# Mutating an antibody Fv against a DUF3489 domain protein

The target, a DUF3489 domain-containing protein from Alphaproteobacteria: MAKEPIVSALIKERRNVLARLRDHEAIVCDLKTTLSHMVATLFHLGYYPDGADAQKKPMAAGLFYQGELPRIILTLMRKNPDGLALRTIVEMVCQQKGWETDDTRFNRELRLKISRTLDRQRLKGVVEGVGNEPVGVWRIAPC

The starting Fv, heavy and light variable domains: VH: EVQLVESGGGLVKPGGSLRLSCAASGYTLIFPYIHWVRQAPGKGLEWIGYIKYNTEKTHYNEKFKTRFTISVDKAKNSAYLQMNSLRAEDTAVYYCTRDHDNIWSIAYWGQGTLVTVSS VL: DIQMTQSPSSLSASVGDRVTITCRASEDVDGLLAWYQQKPGKVPKLLIYDASTLLTGVPSRFSGTGSGTDYTLTISSLQPEDVATYFCQQEVSPPFTFGQGTKLEIK

The site centred on two helical stretches of the target, one carrying Arg87 and Glu91, the other Thr104, Arg105, Arg108 and Arg111. A loop around Asp102 linked them, and another around Pro134 lay alongside. The heavy chain covered the first helix and the light chain much of the second.

Antibody residues are labelled heavy or light and numbered sequentially along each chain; all others belong to the target. Every structure and binding effect here was computed rather than observed.

## Lysine in place of light Thr56

For this variant, the predicted verdict was inconsequential. The threonine, in CDR-L2, had hydrogen-bonded to the backbone of Glu133, whereas lysine found no lasting partner. That bond was apparently worth little, and the starting design was kept.

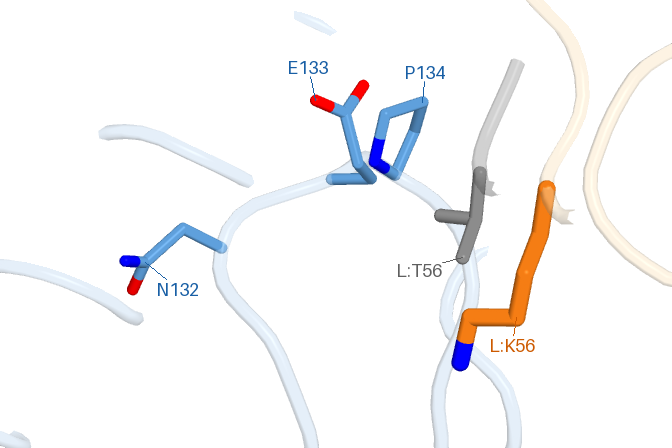
Lysine in place of light Thr56 near Glu133 and Pro134, with the old side chain gray, the new one orange and target residues blue. Only one of the repeated predictions is pictured each time, with dashes for its possible hydrogen bonds; the text follows the consensus of the predictions, so the two can differ.

## Glutamate in place of heavy Tyr50

Here the model had the variant binding about as well as the starting design. The CDR-H2 tyrosine had only grazed Asp102, and glutamate, in a shifted pose, only grazed Arg108. Light Glu27 gained a salt bridge to Arg105 while heavy Phe31 lost contacts with Arg87 and Glu91. The changes seemed to cancel, and tyrosine stayed.

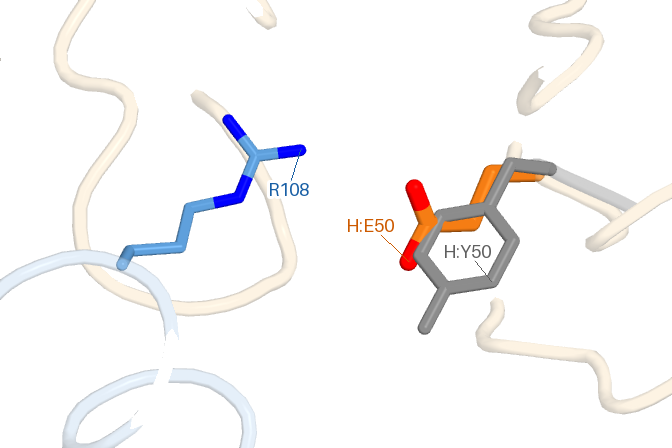
Glutamate in place of heavy Tyr50 near Arg108, with the old binder laid onto the new pose.

## Lysine in place of light Pro94

As a result of this mutation, predicted affinity rose. Proline, in CDR-L3, had made no stable contact, but lysine hydrogen-bonded to the backbone of Asp102. Heavy Lys57 also gained a salt bridge to Glu100, although heavy Tyr33 lost its bond to Asp102. A long, positively charged donor plausibly suited this acidic loop, and the variant became the best design so far.

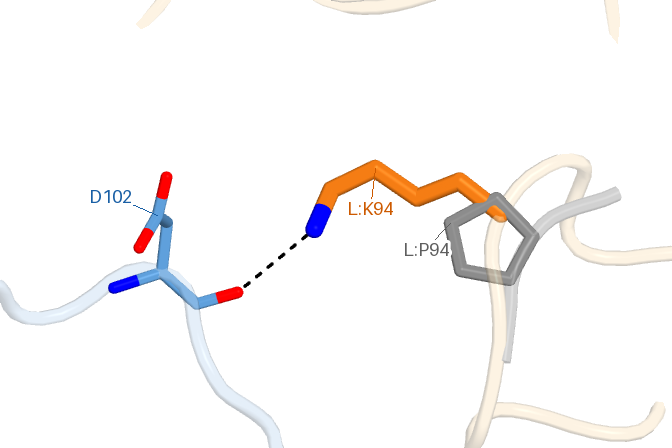
Lysine in place of light Pro94, shown with Asp102.

## Tryptophan in place of light Asp30

It seemed from the prediction that this variant bound less strongly than the best design so far. The CDR-L1 aspartate had formed salt bridges with Arg105 and Arg108. Tryptophan preserved the packing on Arg105 and the backbone hydrogen bond to Arg108, so the missing charge was the likely cost. Aspartate was retained.

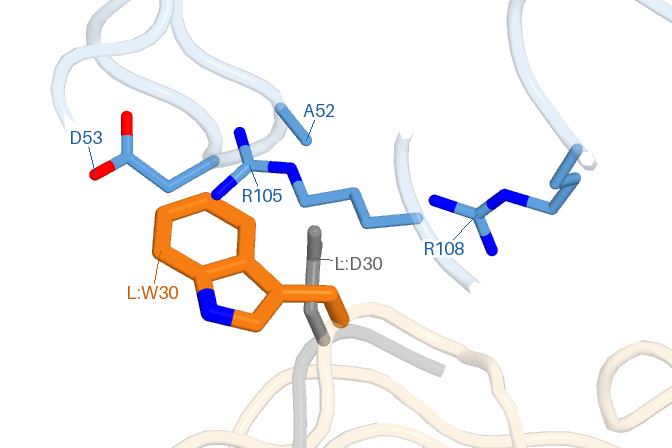
Tryptophan in place of light Asp30, shown with Arg105 and Arg108.

## Glutamine in place of heavy Lys52

This change in CDR-H2 decreased the computed affinity. Lysine had made a salt bridge with Glu91 and a hydrogen bond to Thr101; neutral glutamine merely brushed Glu91. Heavy Phe31 also came away from Met92 and Gln95. The position appeared to need a positive charge, and lysine stayed.

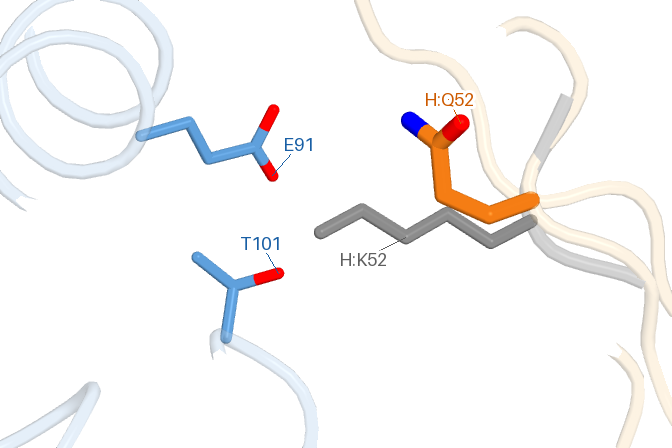
Glutamine in place of heavy Lys52, shown with Glu91 and Thr101.

## Tyrosine in place of light Val92

The modelled grip on the target loosened. Both residues packed against Arg105, but only valine's backbone hydrogen-bonded to Thr104. A side-chain swap leaves the backbone atoms intact, so the larger ring may have nudged CDR-L3 out of bonding position. Valine was kept.

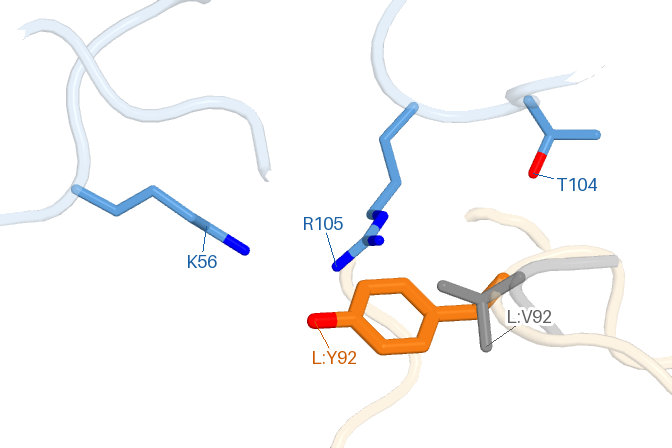
Tyrosine in place of light Val92, shown with Thr104 and Arg105.

## Phenylalanine in place of heavy Ile103

The computed verdict on this CDR-H3 variant was beneficial. Like isoleucine, phenylalanine packed on Arg111, and an aromatic face can suit arginine well. Its backbone no longer bonded to Arg87, but heavy Asp101 now did, backbone to backbone, and also packed on Ala85. Heavy His59 gained a hydrogen bond to Asp102 as heavy Lys57 lost its salt bridge there. The gain could have come from the ring or this rearrangement, and the mutation was carried forward.

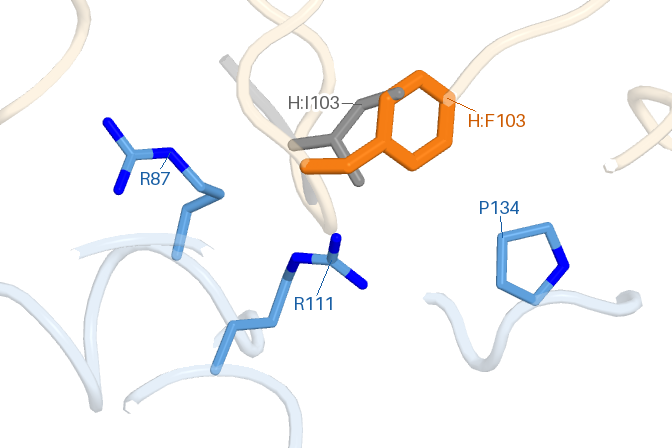
Phenylalanine in place of heavy Ile103, shown with Arg87, Arg111 and Pro134.

## Glycine in place of heavy Asn102

This variant was predicted to bind far worse. The CDR-H3 asparagine had packed on Leu86 and Pro134 and hydrogen-bonded to the backbone of Val135. Glycine offered only a backbone bond to Arg111, and heavy Asp101 lost its bond to Arg87. Removing the side chain probably both emptied a niche and slackened the loop, so asparagine stayed.

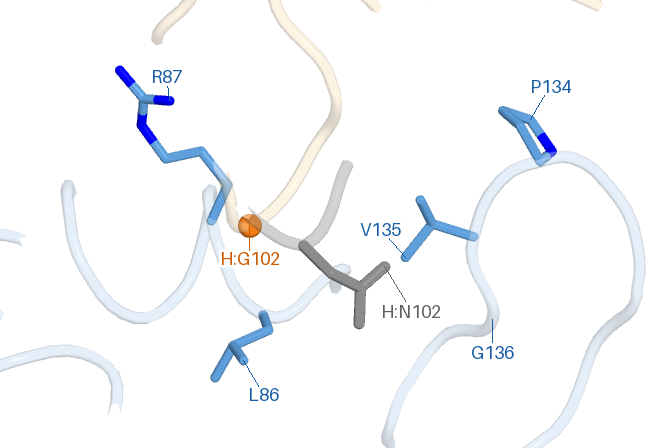
Glycine in place of heavy Asn102, shown with Leu86, Pro134 and Val135.

## Alanine in place of light Leu32

With this mutation, much of the predicted affinity was lost. The CDR-L1 leucine had lain against Thr104, Arg105 and Arg108, and with alanine the complex could not be placed reliably. There were thus no new contacts to interpret, but a methyl group was presumably too small to cover that surface. Leucine was kept.

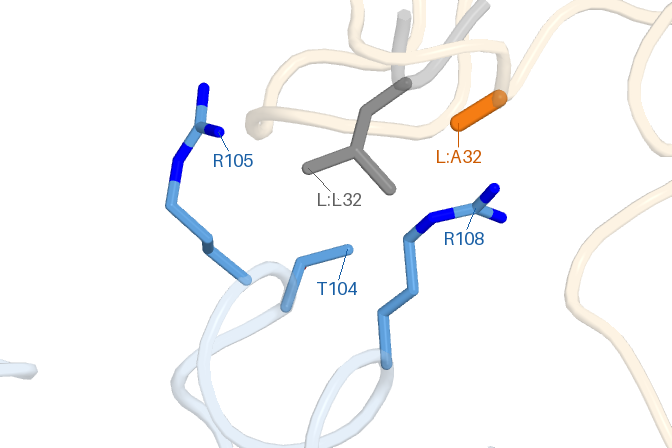
Alanine in place of light Leu32, shown with Thr104, Arg105 and Arg108.

## Glutamine in place of heavy Asn102

This variant appeared, in the model, to bind about as strongly as the best design so far. Glutamine gave up asparagine's packing but hydrogen-bonded to the backbones of Leu86, Val135 and Gly136. Beside the glycine result, this suggested that the niche suited an amide able to reach exposed backbone. The mutation was not adopted.

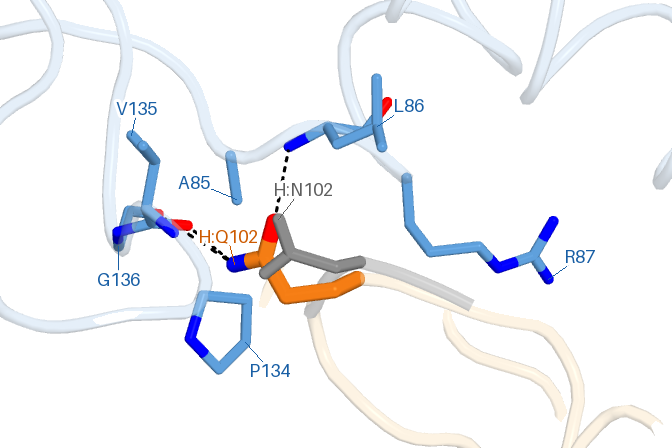
Glutamine in place of heavy Asn102, shown with Leu86, Val135 and Gly136.

## Arginine in place of light Glu91

This CDR-L3 change sharply decreased the predicted affinity. The backbone hydrogen bond to Thr104 survived, and the heavy chain both gained and lost contacts, so the contacts did not explain the drop. Reversing a charge near an arginine-rich helix may have been responsible. Glutamate remained.

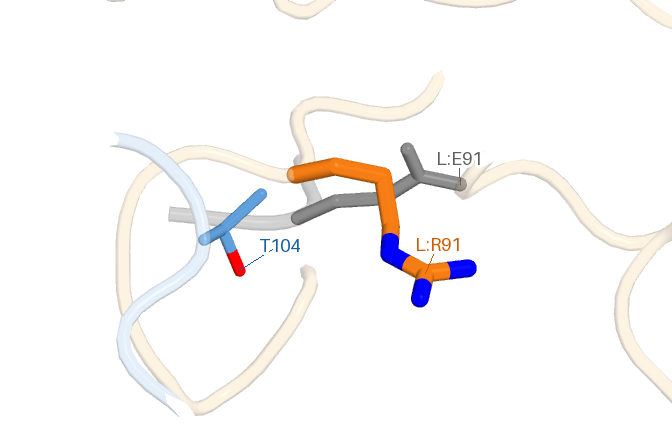
Arginine in place of light Glu91, shown with Thr104.

## Asparagine in place of heavy Leu29, heavy Thr55 and light Leu32, with tyrosine in place of heavy Ala107

The computed grip of this variant loosened greatly. The three heavy positions had held no stable contact, and afterwards only heavy Asn29 even skimmed the target, at Arg87 and Thr88. Light Asn32 still packed on Thr104 but no longer on Arg105 or Arg108. That loss was the natural suspect given the alanine result, though the four mutations could not be separated. The set was dropped.

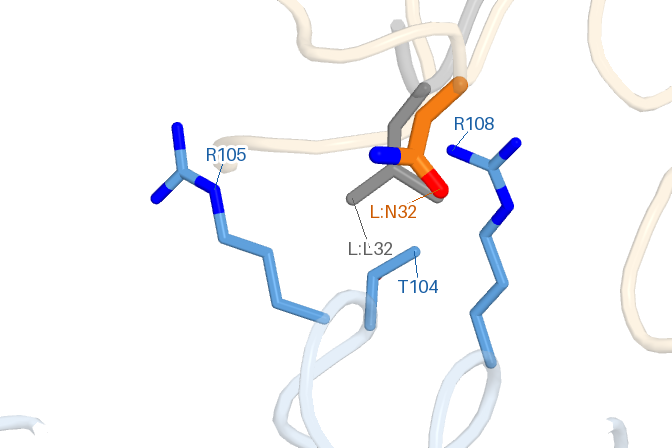
Asparagine in place of light Leu32, shown with Thr104, Arg105 and Arg108.

## Aspartate in place of heavy Tyr33

The predicted effect of this CDR-H1 mutation was beneficial. Tyrosine had been hydrogen-bonding to Glu91, whereas aspartate formed a salt bridge with Arg87. Heavy Phe31 regained a backbone bond to Arg87, though heavy Trp104 lost some packing. Heavy Lys52 now sat near Arg87, a like-charge pairing that the new carboxylate may have eased. This became the best design so far.

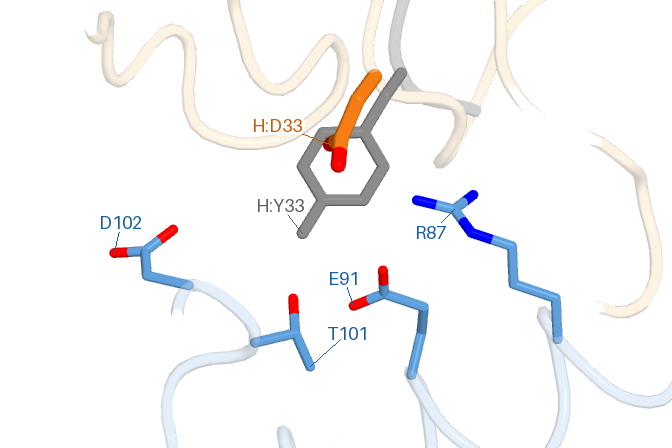
Aspartate in place of heavy Tyr33, shown with Arg87 and Glu91.

## Serine in place of heavy Leu29

Here the variant was modelled as binding about the same. The CDR-H1 leucine had packed on Arg87 at the start but by now had no settled partner. Serine hydrogen-bonded to Thr88 and heavy Ile30 packed there too, while heavy Lys52 lost contacts with Thr101. It looked like an even trade, and the variant was not taken up.

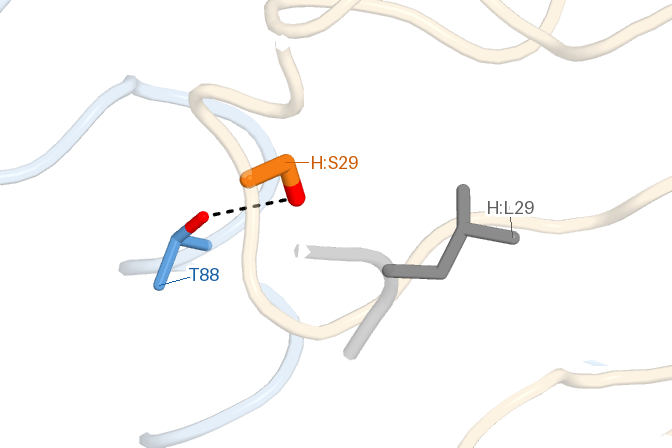
Serine in place of heavy Leu29 near Thr88, with the old binder laid onto the new pose.

## Arginine in place of heavy Asn102

As a result of this mutation, predicted affinity fell steeply. Asparagine's packing on Leu86 and bond to Val135 gave way to glancing contacts with Leu86 and Arg111. The pose shifted, and heavy Phe31 lost contacts with Arg87, Glu91 and Met92. Arginine was probably too long, and unfavorably charged, for a niche that accepted either amide. Asparagine stayed.

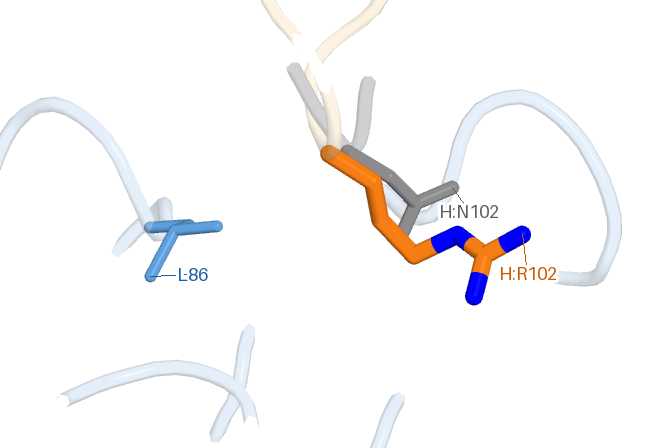
Arginine in place of heavy Asn102 near Leu86, with the old binder laid onto the new pose.

## Serine in place of heavy Leu29 and Asp99, with tyrosine in place of heavy Pro32 and Ala107

The prediction suggested that this variant bound more strongly than the best design so far. Heavy Ser29 again bonded to Thr88, and heavy Tyr32, like the proline, scarcely reached Arg87. In CDR-H3, heavy Ser99 replaced aspartate's packing and salt bridge at Arg87 with a hydrogen bond, while heavy Tyr107 packed on Pro134, where alanine had made no stable contact.

Rings pack well against proline, and heavy Asp33 may have made another acid at Arg87 dispensable. Still, no single mutation could be credited, and heavy Ser29 alone had changed little. All four were carried forward.

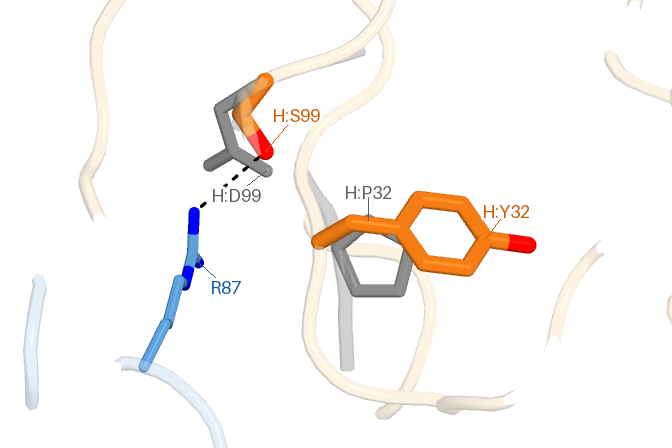
Serine in place of heavy Asp99 and tyrosine in place of heavy Pro32, shown with Arg87.

## Arginine in place of heavy Lys52

This change left the computed affinity about where it was. Arginine traded lysine's salt bridge with Glu91 for one with Asp102, kept bonding to Thr101 and remained near Arg87. Together with the glutamine result, this implied that positive charge mattered more than which acid it met. Lysine was retained.

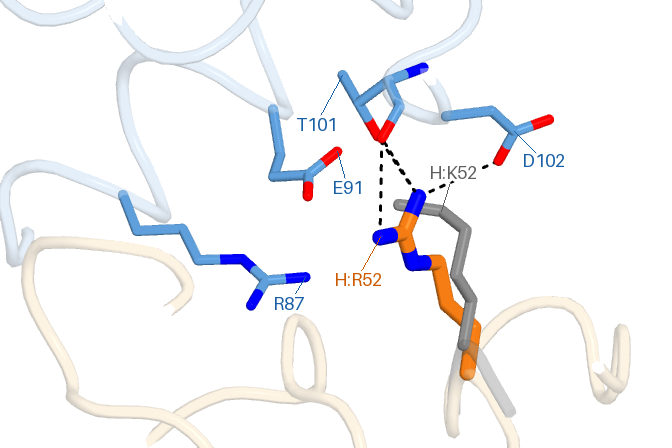
Arginine in place of heavy Lys52, shown with Arg87, Glu91, Thr101 and Asp102.

## The best design

The best design overall carried heavy Ser29, Tyr32, Asp33, Ser99, Phe103 and Tyr107, with light Lys94. It was predicted to bind far better than the starting Fv, through a confidently modelled interface.

Its sequence: VH: EVQLVESGGGLVKPGGSLRLSCAASGYTSIFYDIHWVRQAPGKGLEWIGYIKYNTEKTHYNEKFKTRFTISVDKAKNSAYLQMNSLRAEDTAVYYCTRSHDNFWSIYYWGQGTLVTVSS VL: DIQMTQSPSSLSASVGDRVTITCRASEDVDGLLAWYQQKPGKVPKLLIYDASTLLTGVPSRFSGTGSGTDYTLTISSLQPEDVATYFCQQEVSKPFTFGQGTKLEIK

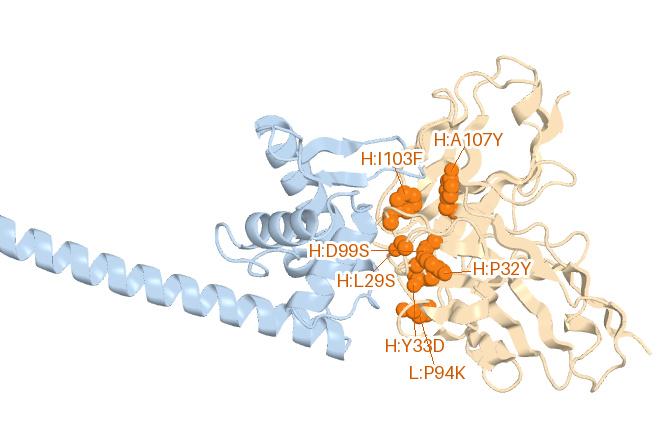
The whole final complex, with the target pale blue, the binder pale orange and side chains that differ from the start as orange spheres.

## What this target wants from a binder

The predictions favored matching charge patch by patch. Acids suited the arginines, with heavy Asp33 at Arg87, light Asp30 at Arg105 and Arg108, and the untested light Asp50 at Arg111. The acidic patch of Glu91, Glu100 and Asp102 suited basic residues: lysine or arginine at heavy 52, light Lys94, and the untested heavy Lys57.

They also favored substantial hydrophobic side chains on the helices, with light Leu32 across Thr104, Arg105 and Arg108, and heavy Phe103 on Arg111. Heavy Phe31 and Trp104 packed broadly, though neither was varied. Heavy 102 wanted a neutral amide between Leu86 and the Val135 loop, and light 92 did better with compact valine, whose backbone bonded to Thr104.

The predictions argued against removing the charge at light 30 or heavy 52, reversing it at light 91, shrinking light Leu32, enlarging light Val92 to tyrosine, or putting glycine or arginine at heavy 102. Single mutations at light 56, heavy 29 and heavy 50 made little predicted difference, so a hydrogen bond gained or lost was not by itself a guide to a better design.